Mutating a minibinder against bacterial SsrA-binding protein

Target, SsrA-binding protein: MKNKKETMRAVATNRKARHLYNIEATYEAGIVLIGCEVKSVKASKISLTDSYATIASGEVFLYNMHISLYEKKDGFTHYSTRRKRKLLLKKMEIRKLTGKIQERGYTLVPLKVYVSRRGIVKVELGLAKGKKKFEKREAIREREIRRELERIQKGIDK

Starting binder, a helical design of 84 residues: SLLDLLEDLIDDIKKVELPEAYSIIRYWKEQIADELAEEFGEEIEEEFEEMAEEKFDEYGEDLTEEQISEIISAFLKFILEQEQ

The two are predicted to dock like this:
């Protein structure tokens, strides 16, 4: 398989998703943009906060992703900065995703947006499932251990 | 297959407004080029990429319906020539 990602640069990352979900699979998708949106994305004027994707009638749509307006001299290219946008995937991939999304607890979240060497904007989608309580408990245990170590060190410094 | 990718392109093009067509065509062009490289080698991929970039250079980003049809027809012709 050919790797065309060697010079790709990420323009947005969904940090929150790593805290909320276990990512079971990733898919590369294209995204339908108009020319002014492409310019804003390449300038990193994009946010994935609270964004998500859904599948409807064999099409994948990305919601709530913010792309800042690209300022022209007269400032009048009208688009909603958070308009829904269609994602481009192979039909076979959409079929696989459709089956999995209908199973318990799965959602699609954008993990990052990047620009390929050829200037094509792409989205990495994550097939995500909410984290189980025991995984959060391990993070709590680590935090408690670190807090106890700080107390020990402060007592020694007396 | 290559024809499956071209059908995906056509399906997506039918559902969009003209300002959106350029991004769709460039995405599927890359997918087709990748498949061409795997099936026929990098020389064939490079020939496809050169043909495609000539069309983009000639027509620009604000494609007309006629130019969209011409690009898709050129992709189809290229694909069929490789499978003979």
């Amino acid at each position: 398989m050919k790797n065309k990602k060697e010079t790709m640069r990420a323009v947005a990352t969904n940090r929150k998703a790593r805290h909320l979900y276990n990512i079971e699979a990733t898919y590369e998708a294209g995204i339908v943009l108009i020319g002014c949106e492409v310019k804003s994305v390449k300038a990193s004027k994009i946010s994935l906060t609270d964004s998500y994707a859904t599948i409807a009638s064999g099409e994948v749509f990305l919601y709530n992703m913010h792309i800042s307006l690209y300022e022209k001299k007269d400032g009048f290219t009208h688009y909603s900065t958070r308009r829904k946008r269609k994602l481009l995937l192979k039909k076979m991939e959409i079929r696989k995703l459709t089956g999995k999304i209908q199973e318990r607890g799965y959602t699609l979240v954008p993990l990052k947006v990047y620009v390929s060497r050829r200037g094509i904007v792409k989205v990495e989608l994550g097939l995500a499932k909410g984290k189980k309580k025991f995984e959060k408990r391990e993070a709590i245990r680590e935090r408690e251990i670190r807090r106890e170590l700080e107390r020990i060190q402060k007592g020694i410094d007396k | 297959s290559l024809l499956d990718l071209l059908e995906d392109l056509i399906d997506d093009i039918k559902k969009v407004e003209l300002p959106e067509a350029y991004s769709i065509i460039r995405y599927w062009k890359e997918q087709i080029a990748d498949e061409l490289a795997e099936e026929f080698g990098e020389e064939i991929e490079e020939e496809f990429e050169e043909m495609a970039e000539e069309k983009f250079d000639e027509y620009g980003e604000d494609l007309t319906e006629e130019q969209i049809s011409e690009i898709i027809s050129a992709f189809l012709k290229f694909i069929l020539e490789q499978e003979q």

The site on the target combines nonpolar side chains, including Val32, Ile34, Leu88 and Ile120, with positively charged ones, including Arg83, Lys86, Lys90, Lys91, Arg118 and Lys122. The binder lays its second helix across the nonpolar part, while its first and third helices reach charged residues. All structures and binding outcomes described here are predicted, and none has been measured. Each variant is compared with the reference, meaning the best design so far.

The first variant carries Tyr27Leu, in the second helix. The binder's tyrosine rests against target Gly30 and Leu88 and forms a hydrogen bond to the Leu88 backbone. Predicted binding is far weaker, and the starting design remains the reference. The variant cannot be placed reliably on the target, so its contacts are unknown. Glycine has no side chain and can leave a flat patch on a strand, which a ring probably covers better than a branched leucine does.

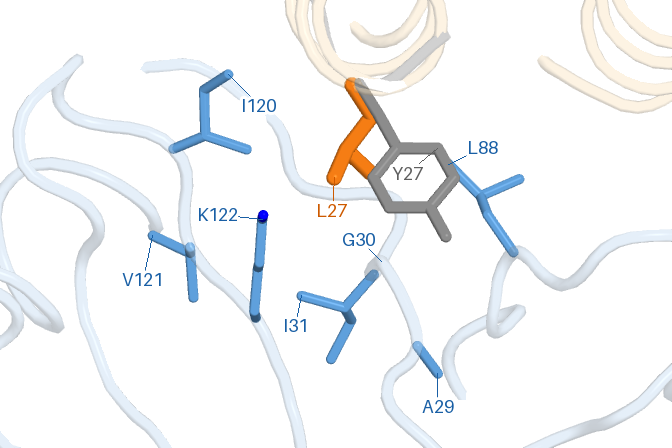
Tyr27Leu is overlaid on the reference pose near target Gly30, Leu88 and Ile120, with the old side chain gray, the new one orange and target residues blue. The close-ups each come from a single predicted structure, whose polar contacts are dashed; the text counts only contacts that most of the models share.

The next variant pairs Tyr27Leu with Asp34Asn. Binder Asp34, farther along the same helix, only grazes target Lys4. Again predicted binding is far weaker, with no dependable pose, and neither mutation is kept. Removing this negative charge evidently does not make up for losing the ring, though its effect alone is untested.

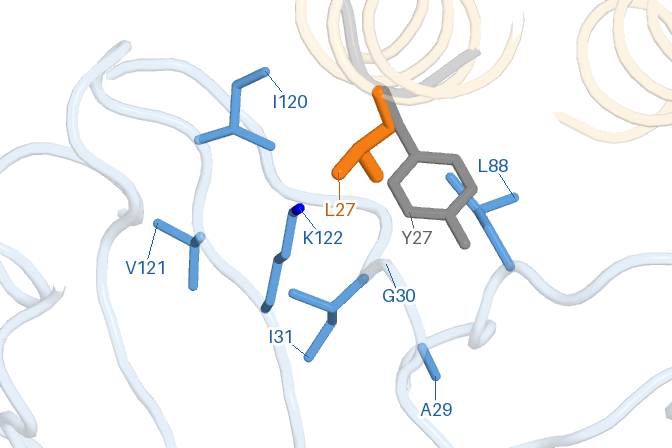
Tyr27Leu from the double variant is overlaid on the reference pose beside target Ala29, Gly30 and Leu88.

Tyr27Gln comes together with Glu45Gln. Besides replacing the ring over target Gly30, this neutralizes a third-helix glutamate that forms salt bridges with target Lys4 and Arg118. The pair is predicted to weaken binding greatly and is dropped. No clear binding arrangement emerges. A flexible, polar glutamine is plausibly a poor substitute for the ring, but the lost charge could also contribute.

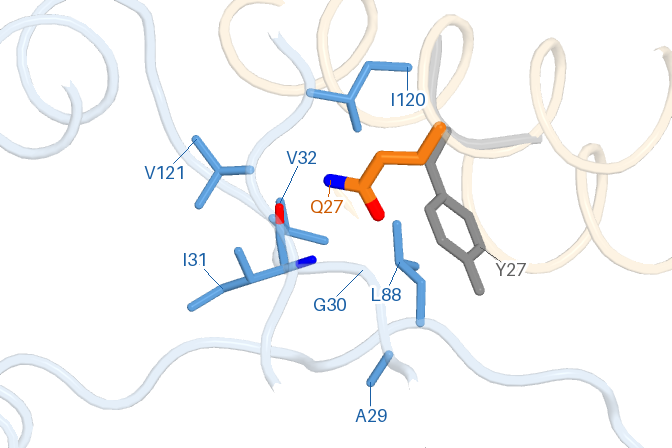
Tyr27Gln is superimposed on the reference pose among target Gly30, Val32, Leu88 and Ile120.

Ser23Trp replaces a small second-helix residue that forms a hydrogen bond to the backbone of target Leu33. Predicted binding is stronger, and this variant becomes the reference. The tryptophan lies against target Val38 and Ile120, and binder Tyr27 now reaches Ile120 too. The added nonpolar contact seems to outweigh the loss of the serine's bond, along with binder Asp8's salt bridge to target Lys91 and binder Arg26's hydrogen bond to the target Arg118 backbone.

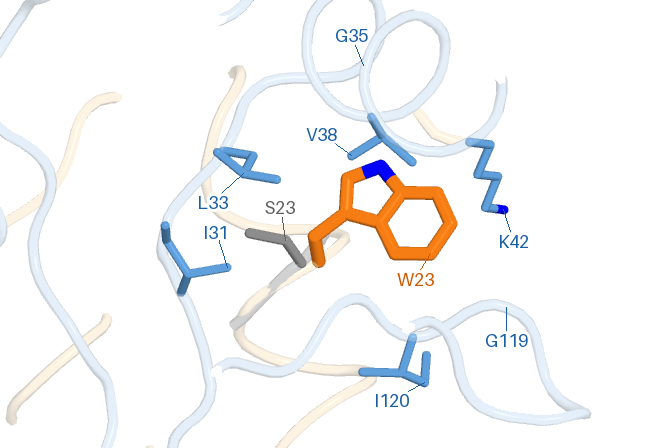
Ser23Trp is shown with target Leu33, Val38 and Ile120.

Glu45His and Glu49Gln together remove two acids from the third helix. In the current reference, binder Glu45 has no lasting partner on the target, while Glu49 lies against target Arg118 and forms a salt bridge with it. Predicted binding is much weaker, so both glutamates stay. The variant's placement is uncertain. Losing negative charge near Arg118 is a likely cause, although the two mutations cannot be judged separately.

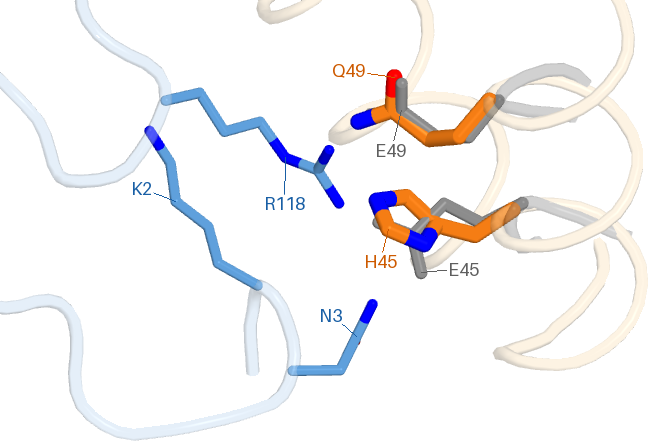
Glu45His and Glu49Gln are overlaid on the reference pose near target Lys2, Asn3 and Arg118.

Glu20Tyr alters a residue early in the second helix that touches target Val32 and Ile34 and pairs with the charge of Arg83. The mutation is predicted to weaken binding and is not retained. Tyrosine keeps both nonpolar contacts and adds target Leu33, and binder Arg26 regains its backbone hydrogen bond, but the salt bridge disappears. At this position, the charge pair appears to be worth more than extra packing.

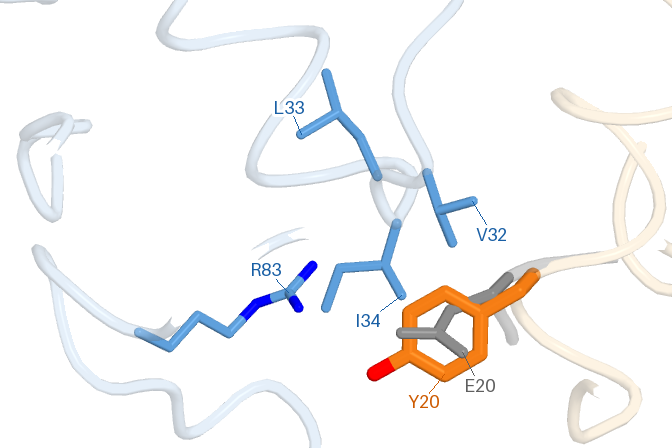
Glu20Tyr is shown with target Val32, Leu33, Ile34 and Arg83.

Trp23Glu puts an acid where the binder's tryptophan meets target Val38 and Ile120. Predicted binding is far weaker, leaving the reference unchanged. Glutamate still touches Val38 but not Ile120, and binder Pro19 loses contact with target Ile34, although Arg26 again recovers its hydrogen bond. The probable cost is pulling a charged group out of water into nonpolar surroundings. Even on a positively charged target, an acid needs a suitable partner nearby.

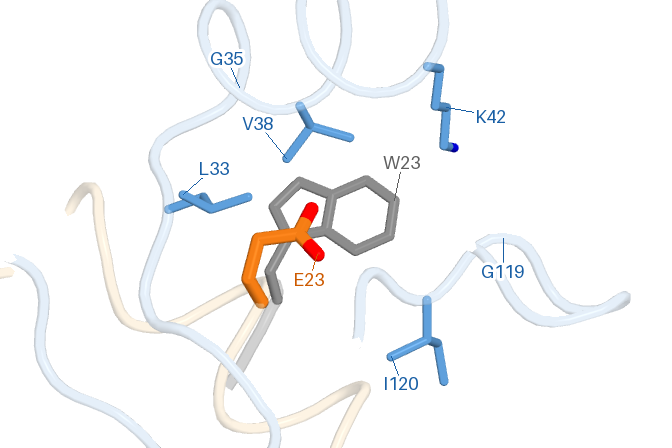
Trp23Glu is shown with target Val38, Lys42 and Ile120.

Another variant combines Glu49Asp with Leu76Arg. Binder Glu49 makes both a packing contact and a salt bridge with target Arg118, whereas Leu76, in the fourth helix, makes no consistent target contact. Predicted binding is stronger, and both mutations enter the reference. The shorter aspartate keeps the salt bridge without the packing, and binder Glu53 also pairs with Arg118. Arg76 finds no regular partner on the target. A better arrangement of acids around Arg118 may explain the gain, but an indirect effect of Arg76 is also possible.

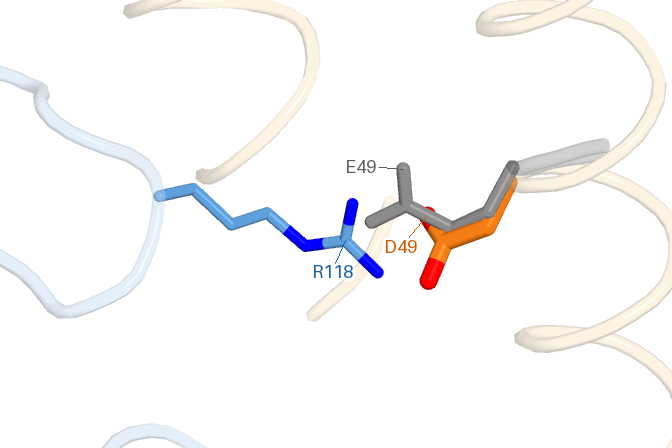
Glu49Asp is shown beside target Arg118.

Tyr27Phe removes only the hydroxyl from the binder ring, which now covers target Ala29, Gly30, Leu88 and Ile120. Predicted binding is about the same, and the reference keeps tyrosine. Phenylalanine preserves all these contacts and also touches target Lys122. Set beside the leucine and glutamine variants, this suggests that the aromatic ring is what matters and the hydroxyl is dispensable.

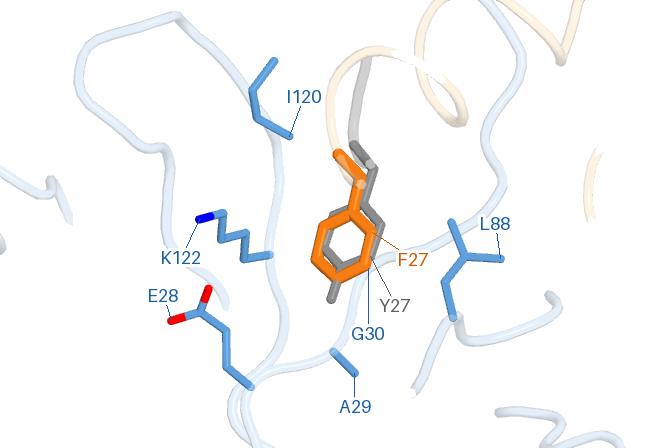
Tyr27Phe is shown with target Ala29, Gly30, Leu88, Ile120 and Lys122.

Trp23Thr exchanges the bulky ring on target Val38 and Ile120 for a small, branched side chain bearing a hydroxyl. This is predicted to strengthen binding, and threonine is carried forward. It restores the hydrogen bond to the target Leu33 backbone and also nestles against that residue, while binder Glu53 loses its salt bridge to Arg118. Position 23 thus seems to allow two solutions, broad nonpolar contact or a compact backbone hydrogen bond, with the second favored in this design.

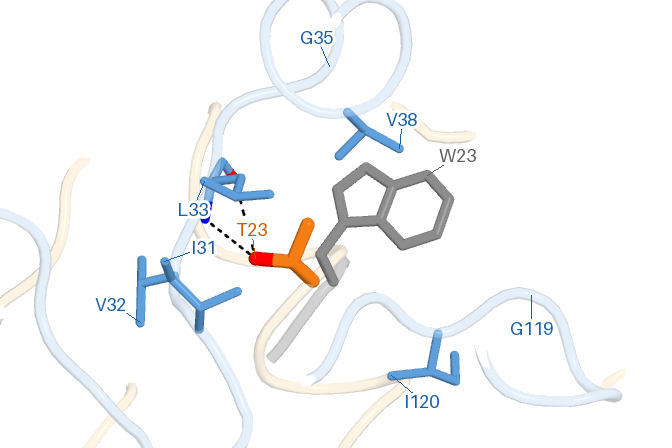
Trp23Thr is shown with target Leu33, Val38 and Ile120.

In the first helix, Leu5Trp enlarges a residue that leans on target Lys90. Predicted binding is weaker, so leucine stays. Tryptophan touches the same lysine and gains no other partner. Elsewhere, binder Glu17 gains a hydrogen bond to target Tyr79, and binder Tyr27 loses contact with target Ala29. The larger ring may shift the binder, but the contacts give no clear explanation.

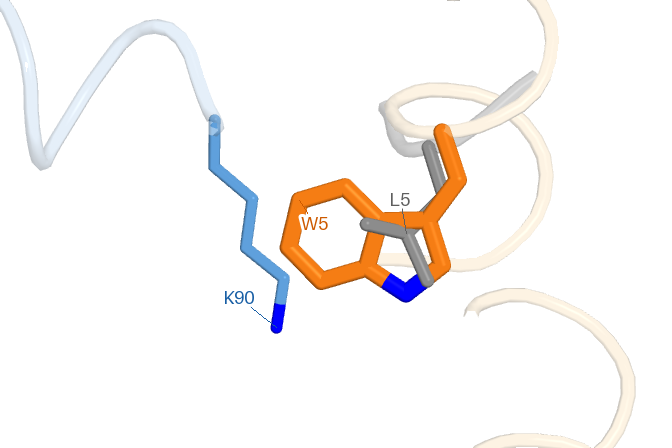
Leu5Trp is shown beside target Lys90.

Thr23Ser takes a methyl group from the binder residue that touches target Leu33 and bonds to its backbone. Predicted binding is essentially unchanged, and threonine remains. Serine keeps the hydrogen bond without the packing, which suggests that the bond matters more. Serine trailed tryptophan earlier, yet now matches the residue that displaced it. The intervening mutations at positions 49 and 76, or variability in the predictions, might account for this; the contacts do not.

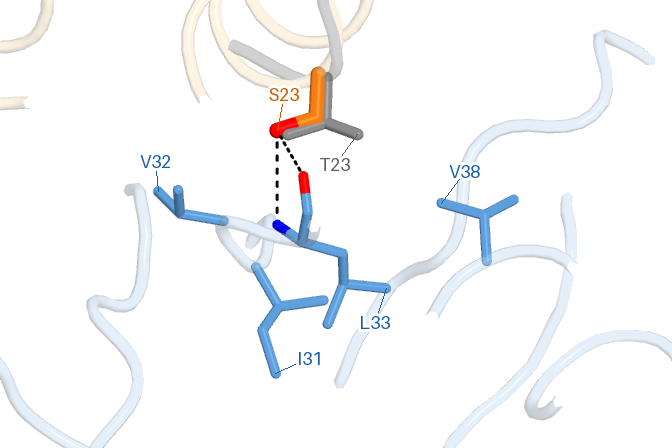
Thr23Ser is shown with target Ile31, Val32, Leu33 and Val38.

Ile24Phe introduces a ring where the second helix's isoleucine fits against target Val32 and Leu88. It is predicted to weaken binding sharply and is discarded. There is no trustworthy pose to inspect, but phenylalanine is probably too large for the space and may hold the helix away from the target.

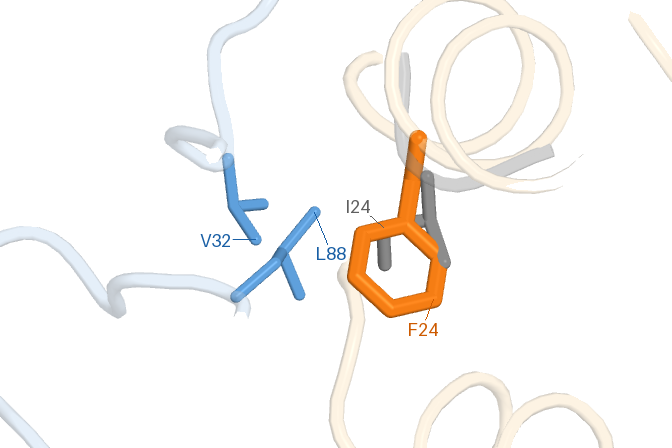
Ile24Phe is overlaid on the reference pose with target Val32 and Leu88.

Ile24Val trims one carbon from that same isoleucine beside target Val32 and Leu88. Predicted binding is stronger, making this the new reference. Valine keeps Val32 and gives up Leu88, while new contacts appear elsewhere: binder Asp12 and Val16 settle against target Lys86 and Val32, respectively, and binder Glu17 forms a hydrogen bond to target Tyr79. A smaller residue may let neighboring parts of the binder sit closer, which would also fit the phenylalanine result.

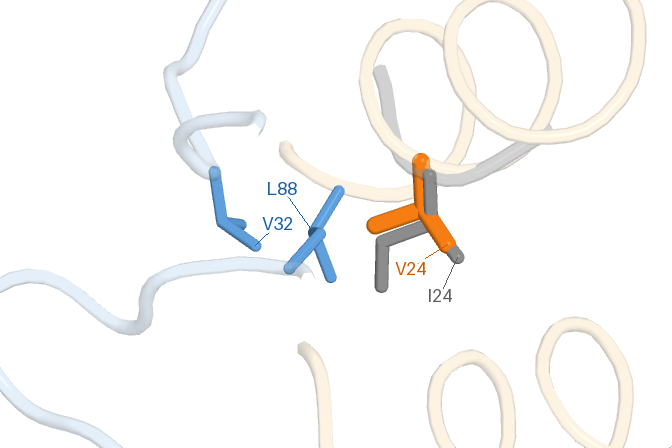
Ile24Val is shown with target Val32 and Leu88.

Asp8Glu lengthens a first-helix acid that only brushes target Lys90 and Lys91. Predicted binding stays about level, so aspartate is retained. Glutamate lies against both lysines and forms a hydrogen bond to the Lys91 backbone, but binder Asp11 loses its packing against Lys91. The gain and the loss may simply cancel.

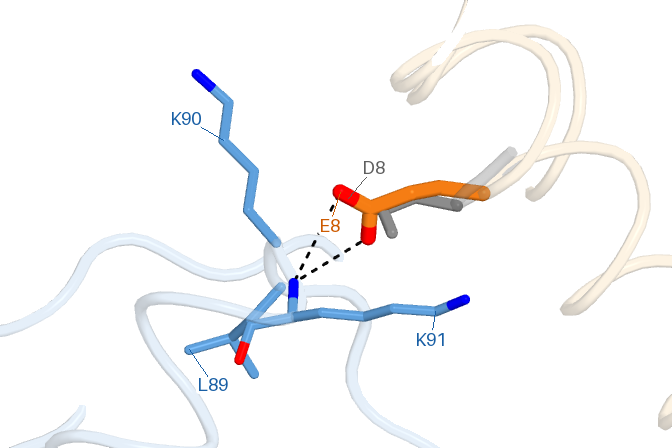
Asp8Glu is shown with target Leu89, Lys90 and Lys91.

The best design overall carries Ser23Thr, Ile24Val, Glu49Asp and Leu76Arg. Its predicted binding is far stronger than that of the starting design, and its interface is modelled with confidence.

Final binder: SLLDLLEDLIDDIKKVELPEAYTVIRYWKEQIADELAEEFGEEIEEEFDEMAEEKFDEYGEDLTEEQISEIISAFRKFILEQEQ

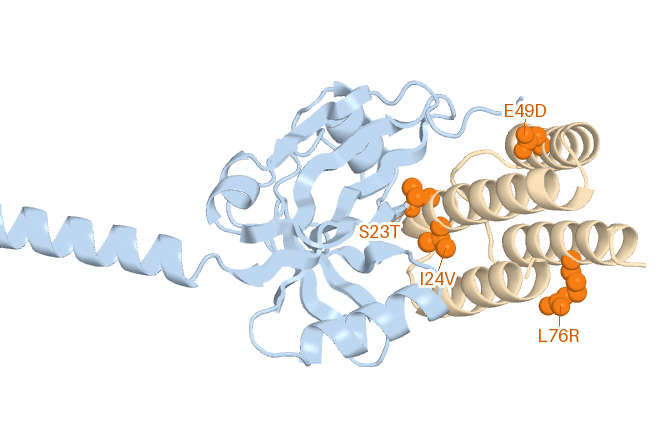
The whole final complex shows the target in pale blue and the binder in pale orange, with side chains that differ from the start as orange spheres.

Against this target, the predictions favor a closely fitted second helix. Binder position 27 calls for an aromatic ring, tyrosine or phenylalanine, over target Gly30, Leu88 and Ile120. Position 24 does best with a small valine against target Val32, and position 23 with threonine or serine bonded to the target Leu33 backbone. Around this center, the favored design offers acids to the target's positive charges: Glu20 to Arg83, and Asp34, Glu45 and Asp49 to Arg118. Binder Asp11, Asp12 and Glu30 likewise pair with target Lys91, Lys86 and Lys122, though their contributions are untested. The predictions argue against losing the ring at 27, placing a bulky ring at 24 or 5, putting an acid at 23, replacing Glu20 with tyrosine, or neutralizing 45 and 49 together.